# Minibinder design against an oomycete thioredoxin domain-containing protein

Target sequence: MTSPIMTSWHDLLGPRLRLSGGKEVPTADHLATTSVVGLYFSAHWCGPCREFTPTLSTLYDDILEAHPDFDVVFVSSDKAEDEFCLYHDEMPFPALPWVDRTRQAALREHFHIRFLPALVILNTVDGSHAIVRNACDGRRLFVSANGNVDKIWDTVRYGPPSLAA

Starting binder sequence: GMSLKKLMEELKGYDNSDDILEAIKNFVQNDGSLSDKELEELIKVLVKDNGMDPDSKDWFRKLVKKNQ

Computed backbone of the complex, before any changes:
């Protein structure tokens, strides 16, 4: 049994999210019905990130169309706000606001992020706002799925396939 | 054994942190310790080419020295 890491998306991600283009929205409203969030740790200076972001963005759009309770939140390790805004504005999903560098650092430390890109998959517990970490490796899943949206959704929503031993 | 140059070339083929860290641990334990200068060159490559977070540099230095 996985213990909850937080009691709500608002407690985890703070009060507001930045949408692509710069508009901010209340986290609780934006994620009100969301059951799966990918935390996308990334930065524009990171070569592998720039290679992965298009794949993630395309699959995000496809998954969201079929499963509106899915989202991704970009958590930036960029060095300056202008680089963050430029990079985030290329993405279709919300981001942790630039000003919240304290929360960015706390999320990075909590999830032990050492290498970018990283995609941490989080779920709400059924019938609850409590949040647990899915054991799957989100980056590897999105690369290896070869566009199979159903496989990605099953894994991010229900966990990686059981090793029935 | 494997040189640092060969290690860096091998790392170009890895796209996940577990494989990267395992290769480095194996190198340090089996092929020789890294001088401080060599360690900093490896860190520079890891940041540039493999996406190591610059804020994890001290953690990585400690990891390498623990395994030497």
């Amino acid at each position: 049994m996985t213990s909850p890491i937080m009691t709500s998306w608002h407690d985890l991600l703070g009060p507001r999210l930045r949408l692509s283009g710069g508009k901010e929205v209340p986290t609780a409203d934006h994620l009100a019905t969301t059951s799966v969030v990918g935390l996308y740790f990334s930065a524009h200076w990171c070569g592998p990130c720039r290679e992965f972001t298009p794949t993630l963005s395309t699959l995000y759009d496809d998954i969201l169309e079929a499963h509106p309770d899915f989202d991704v939140v970009f958590v930036s390790s960029d060095k300056a706000e202008d680089e963050f805004c430029l990079y985030h504005d290329e993405m279709p999903f919300p981001a942790l606001p630039w000003v919240d560098r304290t929360r960015q650092a706390a999320l990075r430390e909590h999830f032990h992020i050492r290498f970018l890109p990283a995609l941490v998959i989080l779920n709400t517990v059924d019938g609850s706002h409590a949040i647990v970490r899915n054991a799957c490796d989100g980056r590897r899943l999105f690369v290896s799925a070869n566009g199979n949206v159903d496989k990605i959704w099953d894994t991010v929503r229900y966990g990686p396939p059981s090793l029935a031993a | 054994g494997m040189s640092l140059k060969k290690l860096m070339e091998e790392l170009k083929g890895y796209d996940n942190s577990d494989d990267i860290l395992e290769a480095i641990k194996n190198f340090v334990q089996n092929d020789g310790s890294l001088s401080d200068k060599e360690l900093e060159e490896l860190i520079k490559v890891l940041v540039k080419d493999n996406g190591m977070d610059p804020d994890s540099k001290d953690w990585f230095r400690k990891l390498v020295k623990k395994n030497q």

Every structure and every effect on binding described here comes from computation, not from experiment.

## The binder loops facing target Arg114 and Phe115

If the starting binder takes tryptophan in place of Asn16, asparagine in place of Val47, leucine in place of Met52 and phenylalanine in place of Trp59, predicted binding drops sharply. Originally Asn16 rests against target Arg140, Met52 against target Phe115 and Trp59 against target Arg114. The variant cannot be placed reliably, so the cause is unclear. The starting design remains the incumbent.

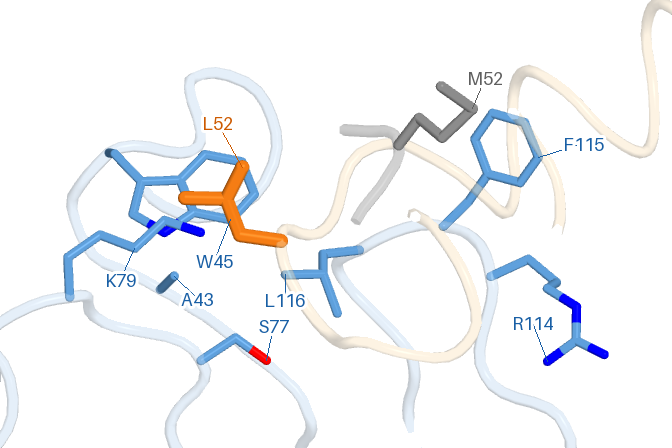
Leucine in place of Met52, overlaid on the earlier pose near target Arg114 and Phe115, with the old side chain gray, the new one orange and target residues blue. Only one of the repeated predictions is pictured each time, with dashes for its possible hydrogen bonds; the discussion ignores those that don't recur across predictions.

Following the introduction of asparagine in place of Asp15 and arginine in place of Ser56, modelled binding is reduced. Position 15 keeps its backbone hydrogen bond to target Arg139. Ser56 hydrogen-bonds to target Arg108, whereas Arg56 reaches target Glu109 and the Ile113 backbone but brings positive charge close to target Arg108 and Arg114. Repulsion may outweigh the new salt bridge to Glu109.

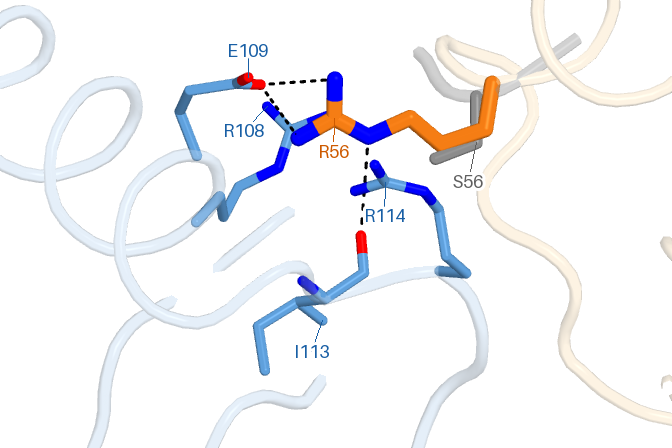
Arginine in place of Ser56, with target Arg108, Glu109, Ile113 and Arg114.

With histidine in place of Asp49 and tyrosine in place of Trp59, predicted affinity decreases. Either residue at 49 only grazes target Pro48, and either ring at 59 lies against target Arg114, so the contacts do not explain the loss.

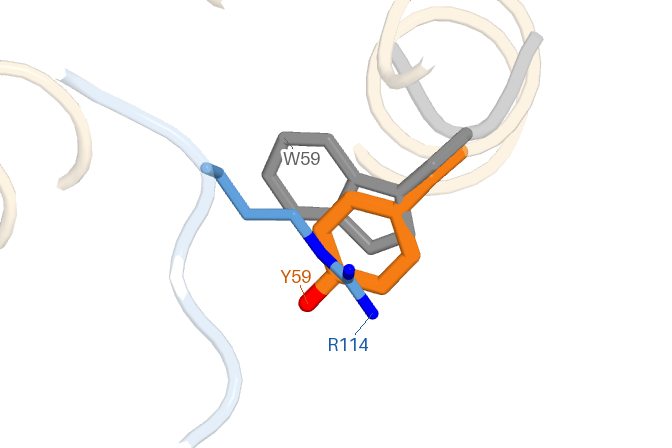
Tyrosine in place of Trp59, with target Arg114.

If the binder carries aspartate in place of Ser17 and isoleucine in place of Met52, binding is expected to fall steeply. Both positions still touch target Phe115, but binder Asp15 loses its backbone bond to target Arg139. A short carboxylate or a stiff, branched side chain may fit the aromatic ring less well than the residue it replaces.

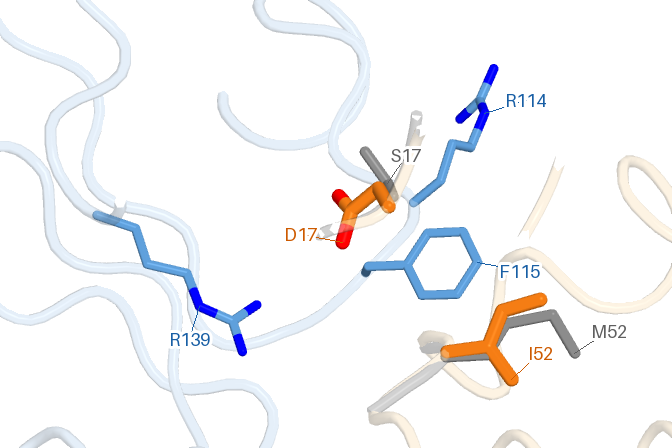
Isoleucine in place of Met52 and aspartate in place of Ser17, with target Arg114, Phe115 and Arg139.

Following a change to isoleucine in place of Asn16, valine in place of Ile24, leucine in place of Asn50 and phenylalanine in place of Met52, computed binding is greatly reduced. Phe52 adds contact with target Arg114, while position 16 moves from target Arg140 to Phe115. Binder Ser17 and Leu21 leave that ring, and binder Asp15 loses target Arg139 and approaches the like-charged target Asp137. This suggests that the loop around position 16 has shifted unfavorably.

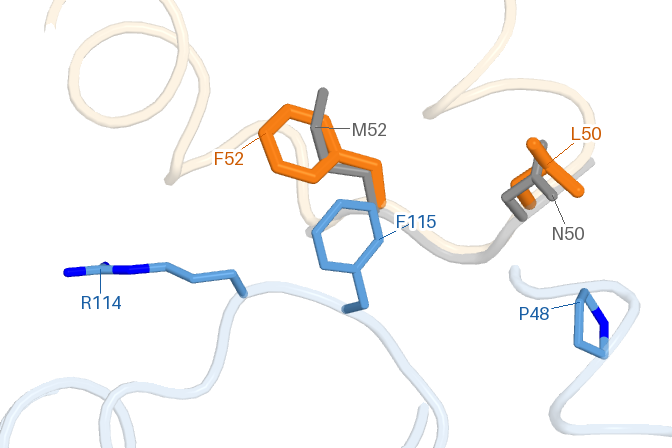
Phenylalanine in place of Met52 and leucine in place of Asn50, with target Pro48, Arg114 and Phe115.

## The patch from target Trp45 to Arg108 and Phe115

The variant with glycine in place of Leu21, leucine in place of Val47, glutamate in place of Asp53 and asparagine in place of Asp55 has much lower predicted affinity. Glu53 preserves the salt bridge to target Arg108 and the backbone bond to target Arg114, and also reaches target Ser77 and Leu116. Asn55 settles against target Arg108. Gly21, however, gives up the contact of Leu21 with target Phe115 and may loosen its helix, which could outweigh the added contacts.

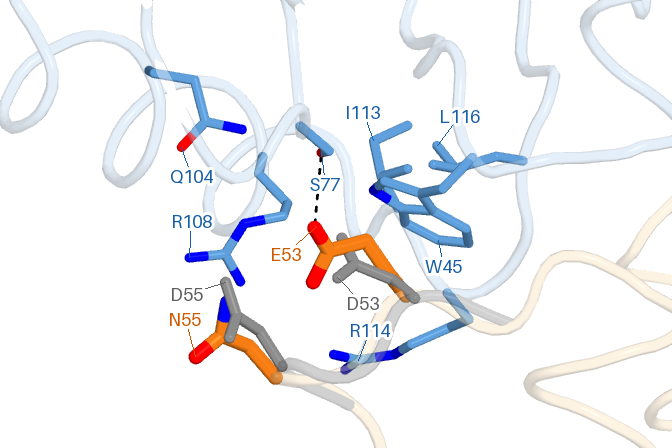
Glutamate in place of Asp53 and asparagine in place of Asp55, with target Ser77, Arg108, Arg114 and Leu116.

If the loop has aspartate in place of Met52 and isoleucine in place of Pro54, predicted binding goes far down. No dependable pose emerges. Met52 meets target Phe115 and Pro54 meets target Trp45 in the incumbent, so a charge at a hydrophobic contact and the loss of proline's rigidity are both plausible causes.

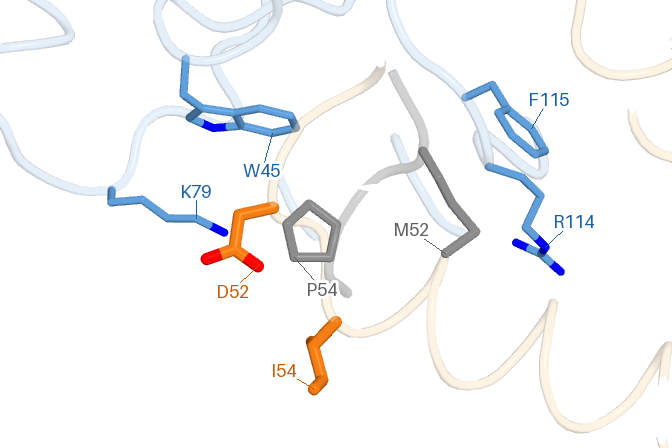
Aspartate in place of Met52 and isoleucine in place of Pro54, overlaid on the earlier pose near target Trp45 and Phe115.

Following the introduction of glutamate in place of Asp15, methionine in place of Ile20, alanine in place of Leu21 and glutamate in place of Asp55, modelled binding is weaker. Positions 15 and 20 keep their partners, and Glu55 comes to rest on target Arg108. Ala21 no longer reaches target Phe115, which may contribute to the decline.

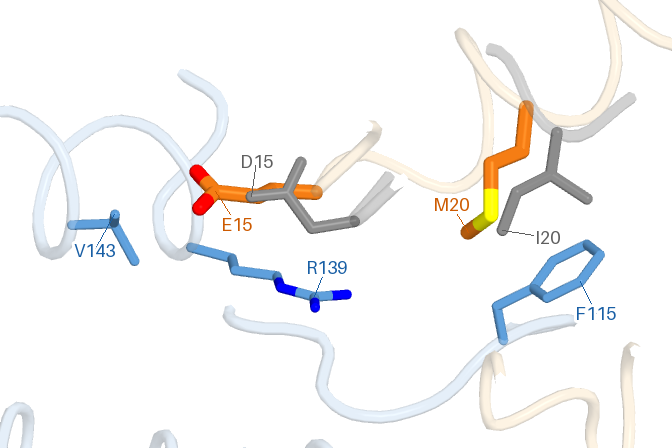
Glutamate in place of Asp15 and methionine in place of Ile20, with target Phe115 and Arg139.

With phenylalanine in place of Met52 and tyrosine in place of Trp59, predicted affinity increases. Met52 lies against target Phe115, whereas Phe52 spans both Phe115 and Arg114; a flat ring can suit both an aromatic neighbor and an arginine. Tyr59 stays on target Arg114 as binder Ser56 leaves it, and binder Val47 gains contact with target Trp45. Each mutation has appeared in a poorer design, so the benefit seems to depend on context. Both are carried into the new incumbent.

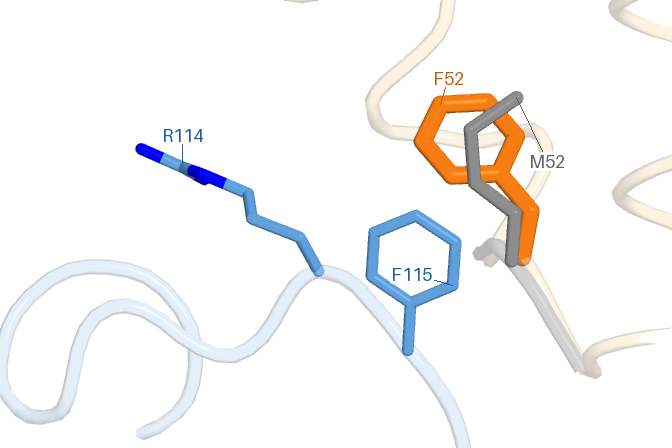
Phenylalanine in place of Met52, with target Arg114 and Phe115.

## Binder position 52 and its neighbors

If this incumbent takes isoleucine in place of Phe52 and glutamate in place of Asp55, binding is expected to drop heavily. The model finds no convincing arrangement. The mutations remove the ring spanning target Arg114 and Phe115 and lengthen the acid that now pairs with target Lys79, and either could be responsible.

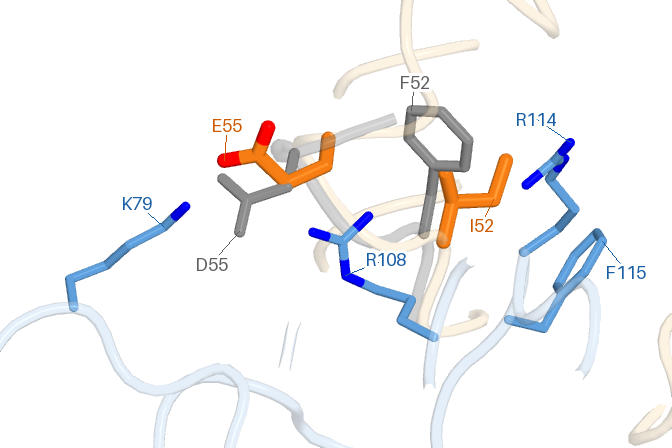
Isoleucine in place of Phe52 and glutamate in place of Asp55, with target Lys79, Arg114 and Phe115.

Following a change to lysine in place of Asn50 and alanine in place of Phe52, computed binding is much reduced. Ala52 touches target Phe115 but falls short of Arg114, and Lys50 only brushes the ring that Asn50 sits against. Binder Phe60 gains contact with that ring, but binder Val47 leaves target Trp45 and binder Asp53 loses its hydrogen bond to target Ser77. The loop appears less well seated.

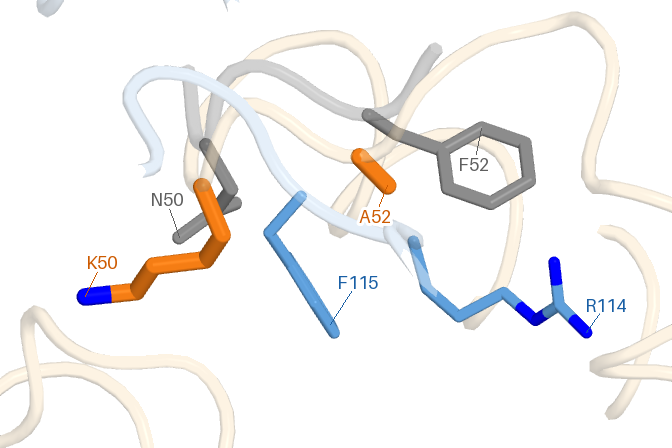
Alanine in place of Phe52 and lysine in place of Asn50, with target Arg114 and Phe115.

The variant with tyrosine in place of Phe52, glutamate in place of Asp53, glutamine in place of Pro54 and phenylalanine in place of Tyr59 loses a great deal of predicted affinity. Its pose is uncertain. The replaced residues engage target Trp45, Ser77, Lys79, Arg114 and Phe115, so keeping aromatic rings at 52 and 59 is apparently not enough.

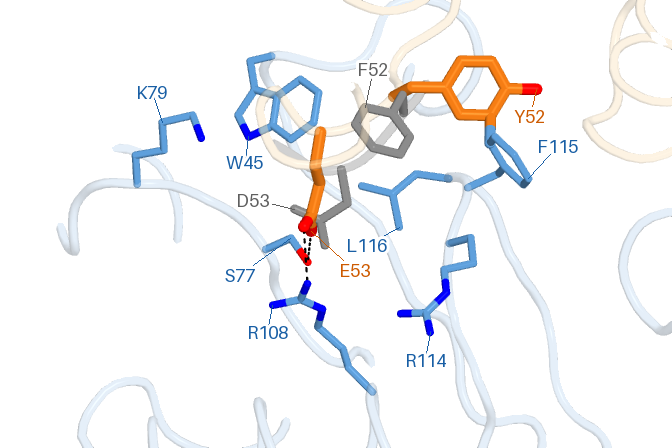
Glutamate in place of Asp53 and tyrosine in place of Phe52, with target Ser77, Arg108, Arg114 and Phe115.

If the binder has alanine in place of Ser17, lysine in place of Leu21, asparagine in place of Phe52 and valine in place of Pro54, predicted binding plunges. No reliable complex forms in the model. Ser17, Leu21 and Phe52 all line target Phe115 in the incumbent, and making the last two polar probably removes much of its hydrophobic cover.

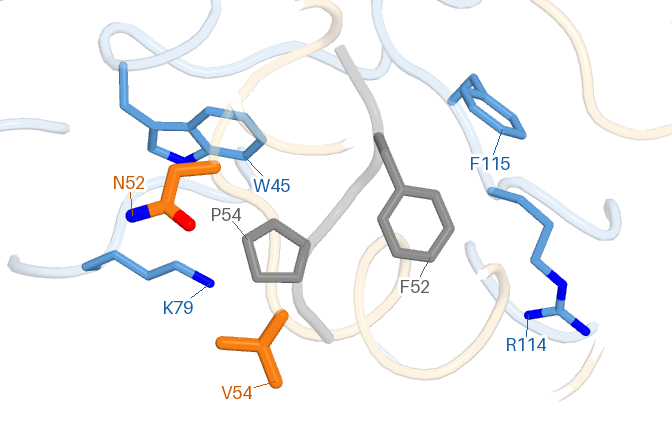
Asparagine in place of Phe52 and valine in place of Pro54, overlaid on the earlier pose near target Trp45, Arg114 and Phe115.

## The helices and loop around target Arg114

Following the introduction of glutamate in place of Lys5, glutamate in place of Ser17, methionine in place of Phe60 and phenylalanine in place of Leu63, modelled binding is enhanced. Ser17 touches only target Phe115, while Glu17 lies along both Phe115 and Arg114 and forms a salt bridge with the arginine. Met60 reaches target Phe115, which Phe60 does not steadily do. Binder Leu21 leaves that ring, and binder Ser56 returns to target Arg114. Positions 5 and 63 make no lasting target contact. The salt bridge and new packing are plausible contributors, though neither is tested alone. All four mutations pass into the new incumbent.

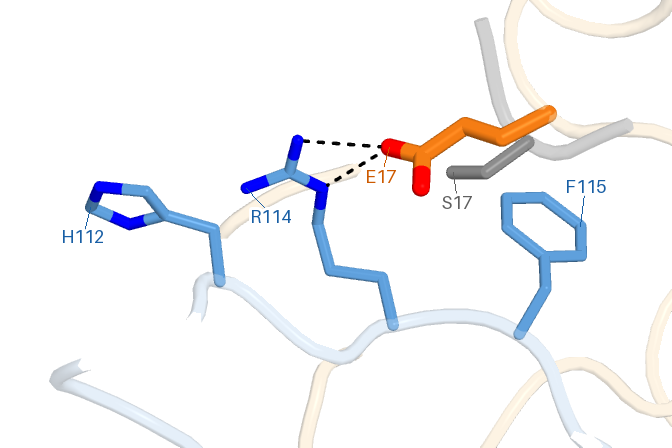
Glutamate in place of Ser17, with target His112, Arg114 and Phe115.

With aspartate in place of Asn16, glutamine in place of Glu17, lysine in place of Phe52 and asparagine in place of Asp55, predicted affinity decreases greatly. The placement is unreliable, but the mutations neutralize the partners of target Arg114 and Lys79 and swap the ring beside Arg114 for a positive charge. All of these seem ill suited to a basic surface.

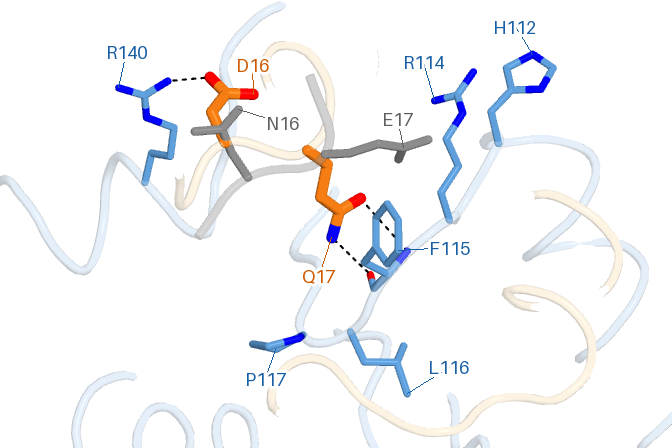
Glutamine in place of Glu17 and aspartate in place of Asn16, with target Arg114, Phe115 and Arg140.

If the incumbent takes valine in place of Gly51 and phenylalanine in place of Tyr59, binding is expected to go down sharply. No trustworthy pose results. Gly51 bonds backbone to backbone with target Leu116, and valine may crowd that close approach or distort the loop. Losing the Tyr59 hydroxyl could also matter.

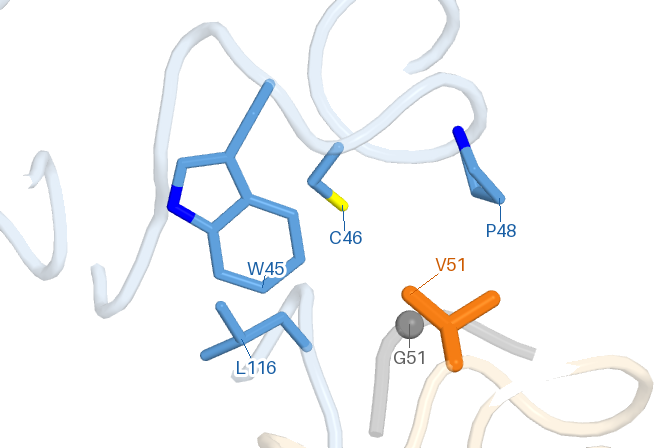
Valine in place of Gly51, with target Trp45, Cys46, Pro48 and Leu116.

Following a return to serine in place of Glu17 and tryptophan in place of Tyr59, computed binding is strongly reduced. Trp59 still meets target Arg114, but Ser17 has no steady contact, so the salt bridge and its packing disappear. Binder Asp15 loses target Arg139 and binder Leu11 arrives at target Phe115. This shift suggests that Glu17, Tyr59 or both help hold the binder in position.

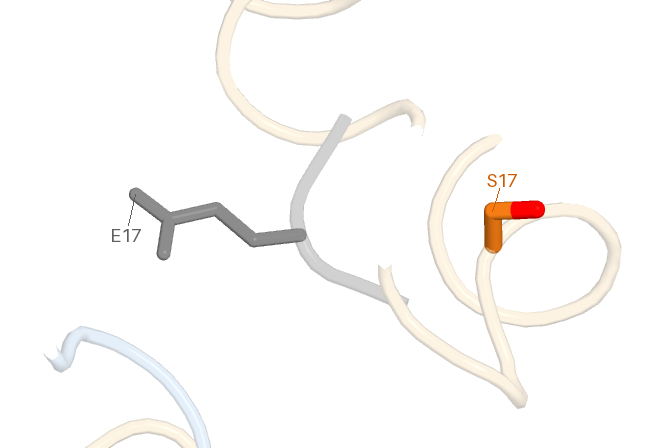
Serine in place of Glu17, with the old binder overlaid on the new pose and no target residue near enough to draw.

The variant with arginine in place of Phe52 and phenylalanine in place of Tyr59 has far lower predicted affinity. Phe59 stays on target Arg114. Arg52 keeps target Phe115 but loses Arg114 and approaches target Arg139, where repulsion is likely. Binder Asp15 loses its bond to that arginine, and binder Ile20 and Asn50 leave target Phe115 as binder Leu21 returns to it. The incumbent stands.

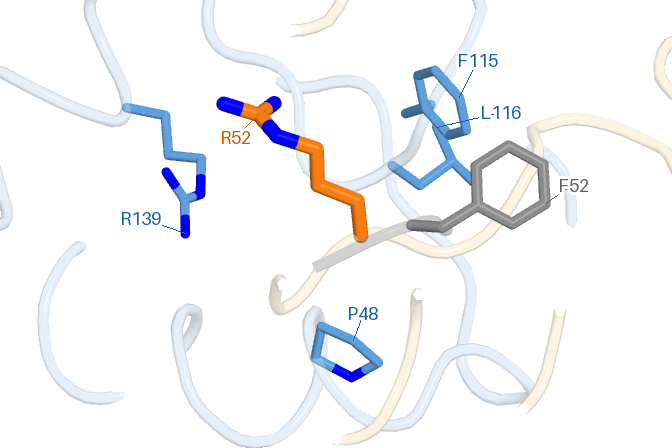
Arginine in place of Phe52, with the old binder overlaid on the new pose near target Phe115 and Arg139.

## The whole interface

The best design carries Glu5, Glu17, Phe52, Tyr59, Met60 and Phe63. It has a confidently modelled interface and is predicted to bind far better than the starting binder.

Final binder sequence: GMSLEKLMEELKGYDNEDDILEAIKNFVQNDGSLSDKELEELIKVLVKDNGFDPDSKDYMRKFVKKNQ

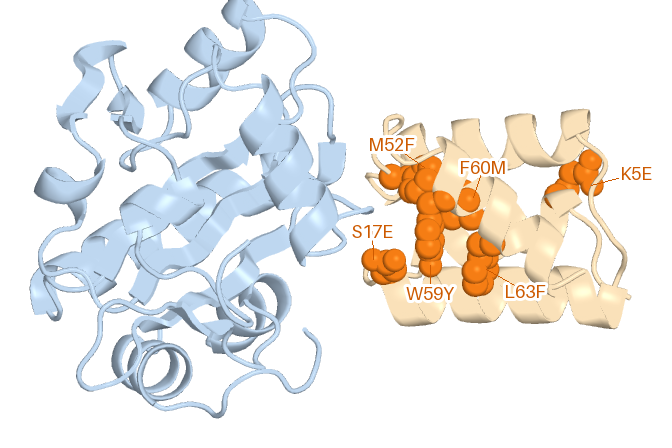
The final complex, with the target pale blue, the binder pale orange and side chains that differ from the start as orange spheres.

The predictions favor a binder that surrounds target Arg114 and Phe115. Phenylalanine at binder position 52 and glutamate at 17 span both, Tyr59 and Ser56 lie against the arginine, and Ile20, Asn50 and Met60 line the ring. They also favor keeping the binder's Gly51 and Asp53 for backbone bonds to target Leu116 and Arg114, Pro54 against target Trp45, and the backbone bond from position 15 to target Arg139. Acids at binder positions 53 and 55 complement target Arg108 and Lys79.

The predictions disfavor designs with positive charge near the target's arginines, small, polar or branched residues at 52, replacements for Gly51 or Pro54, or phenylalanine at 59. Every design combines several mutations, so these preferences are inferred from combinations and may not hold for a mutation made alone.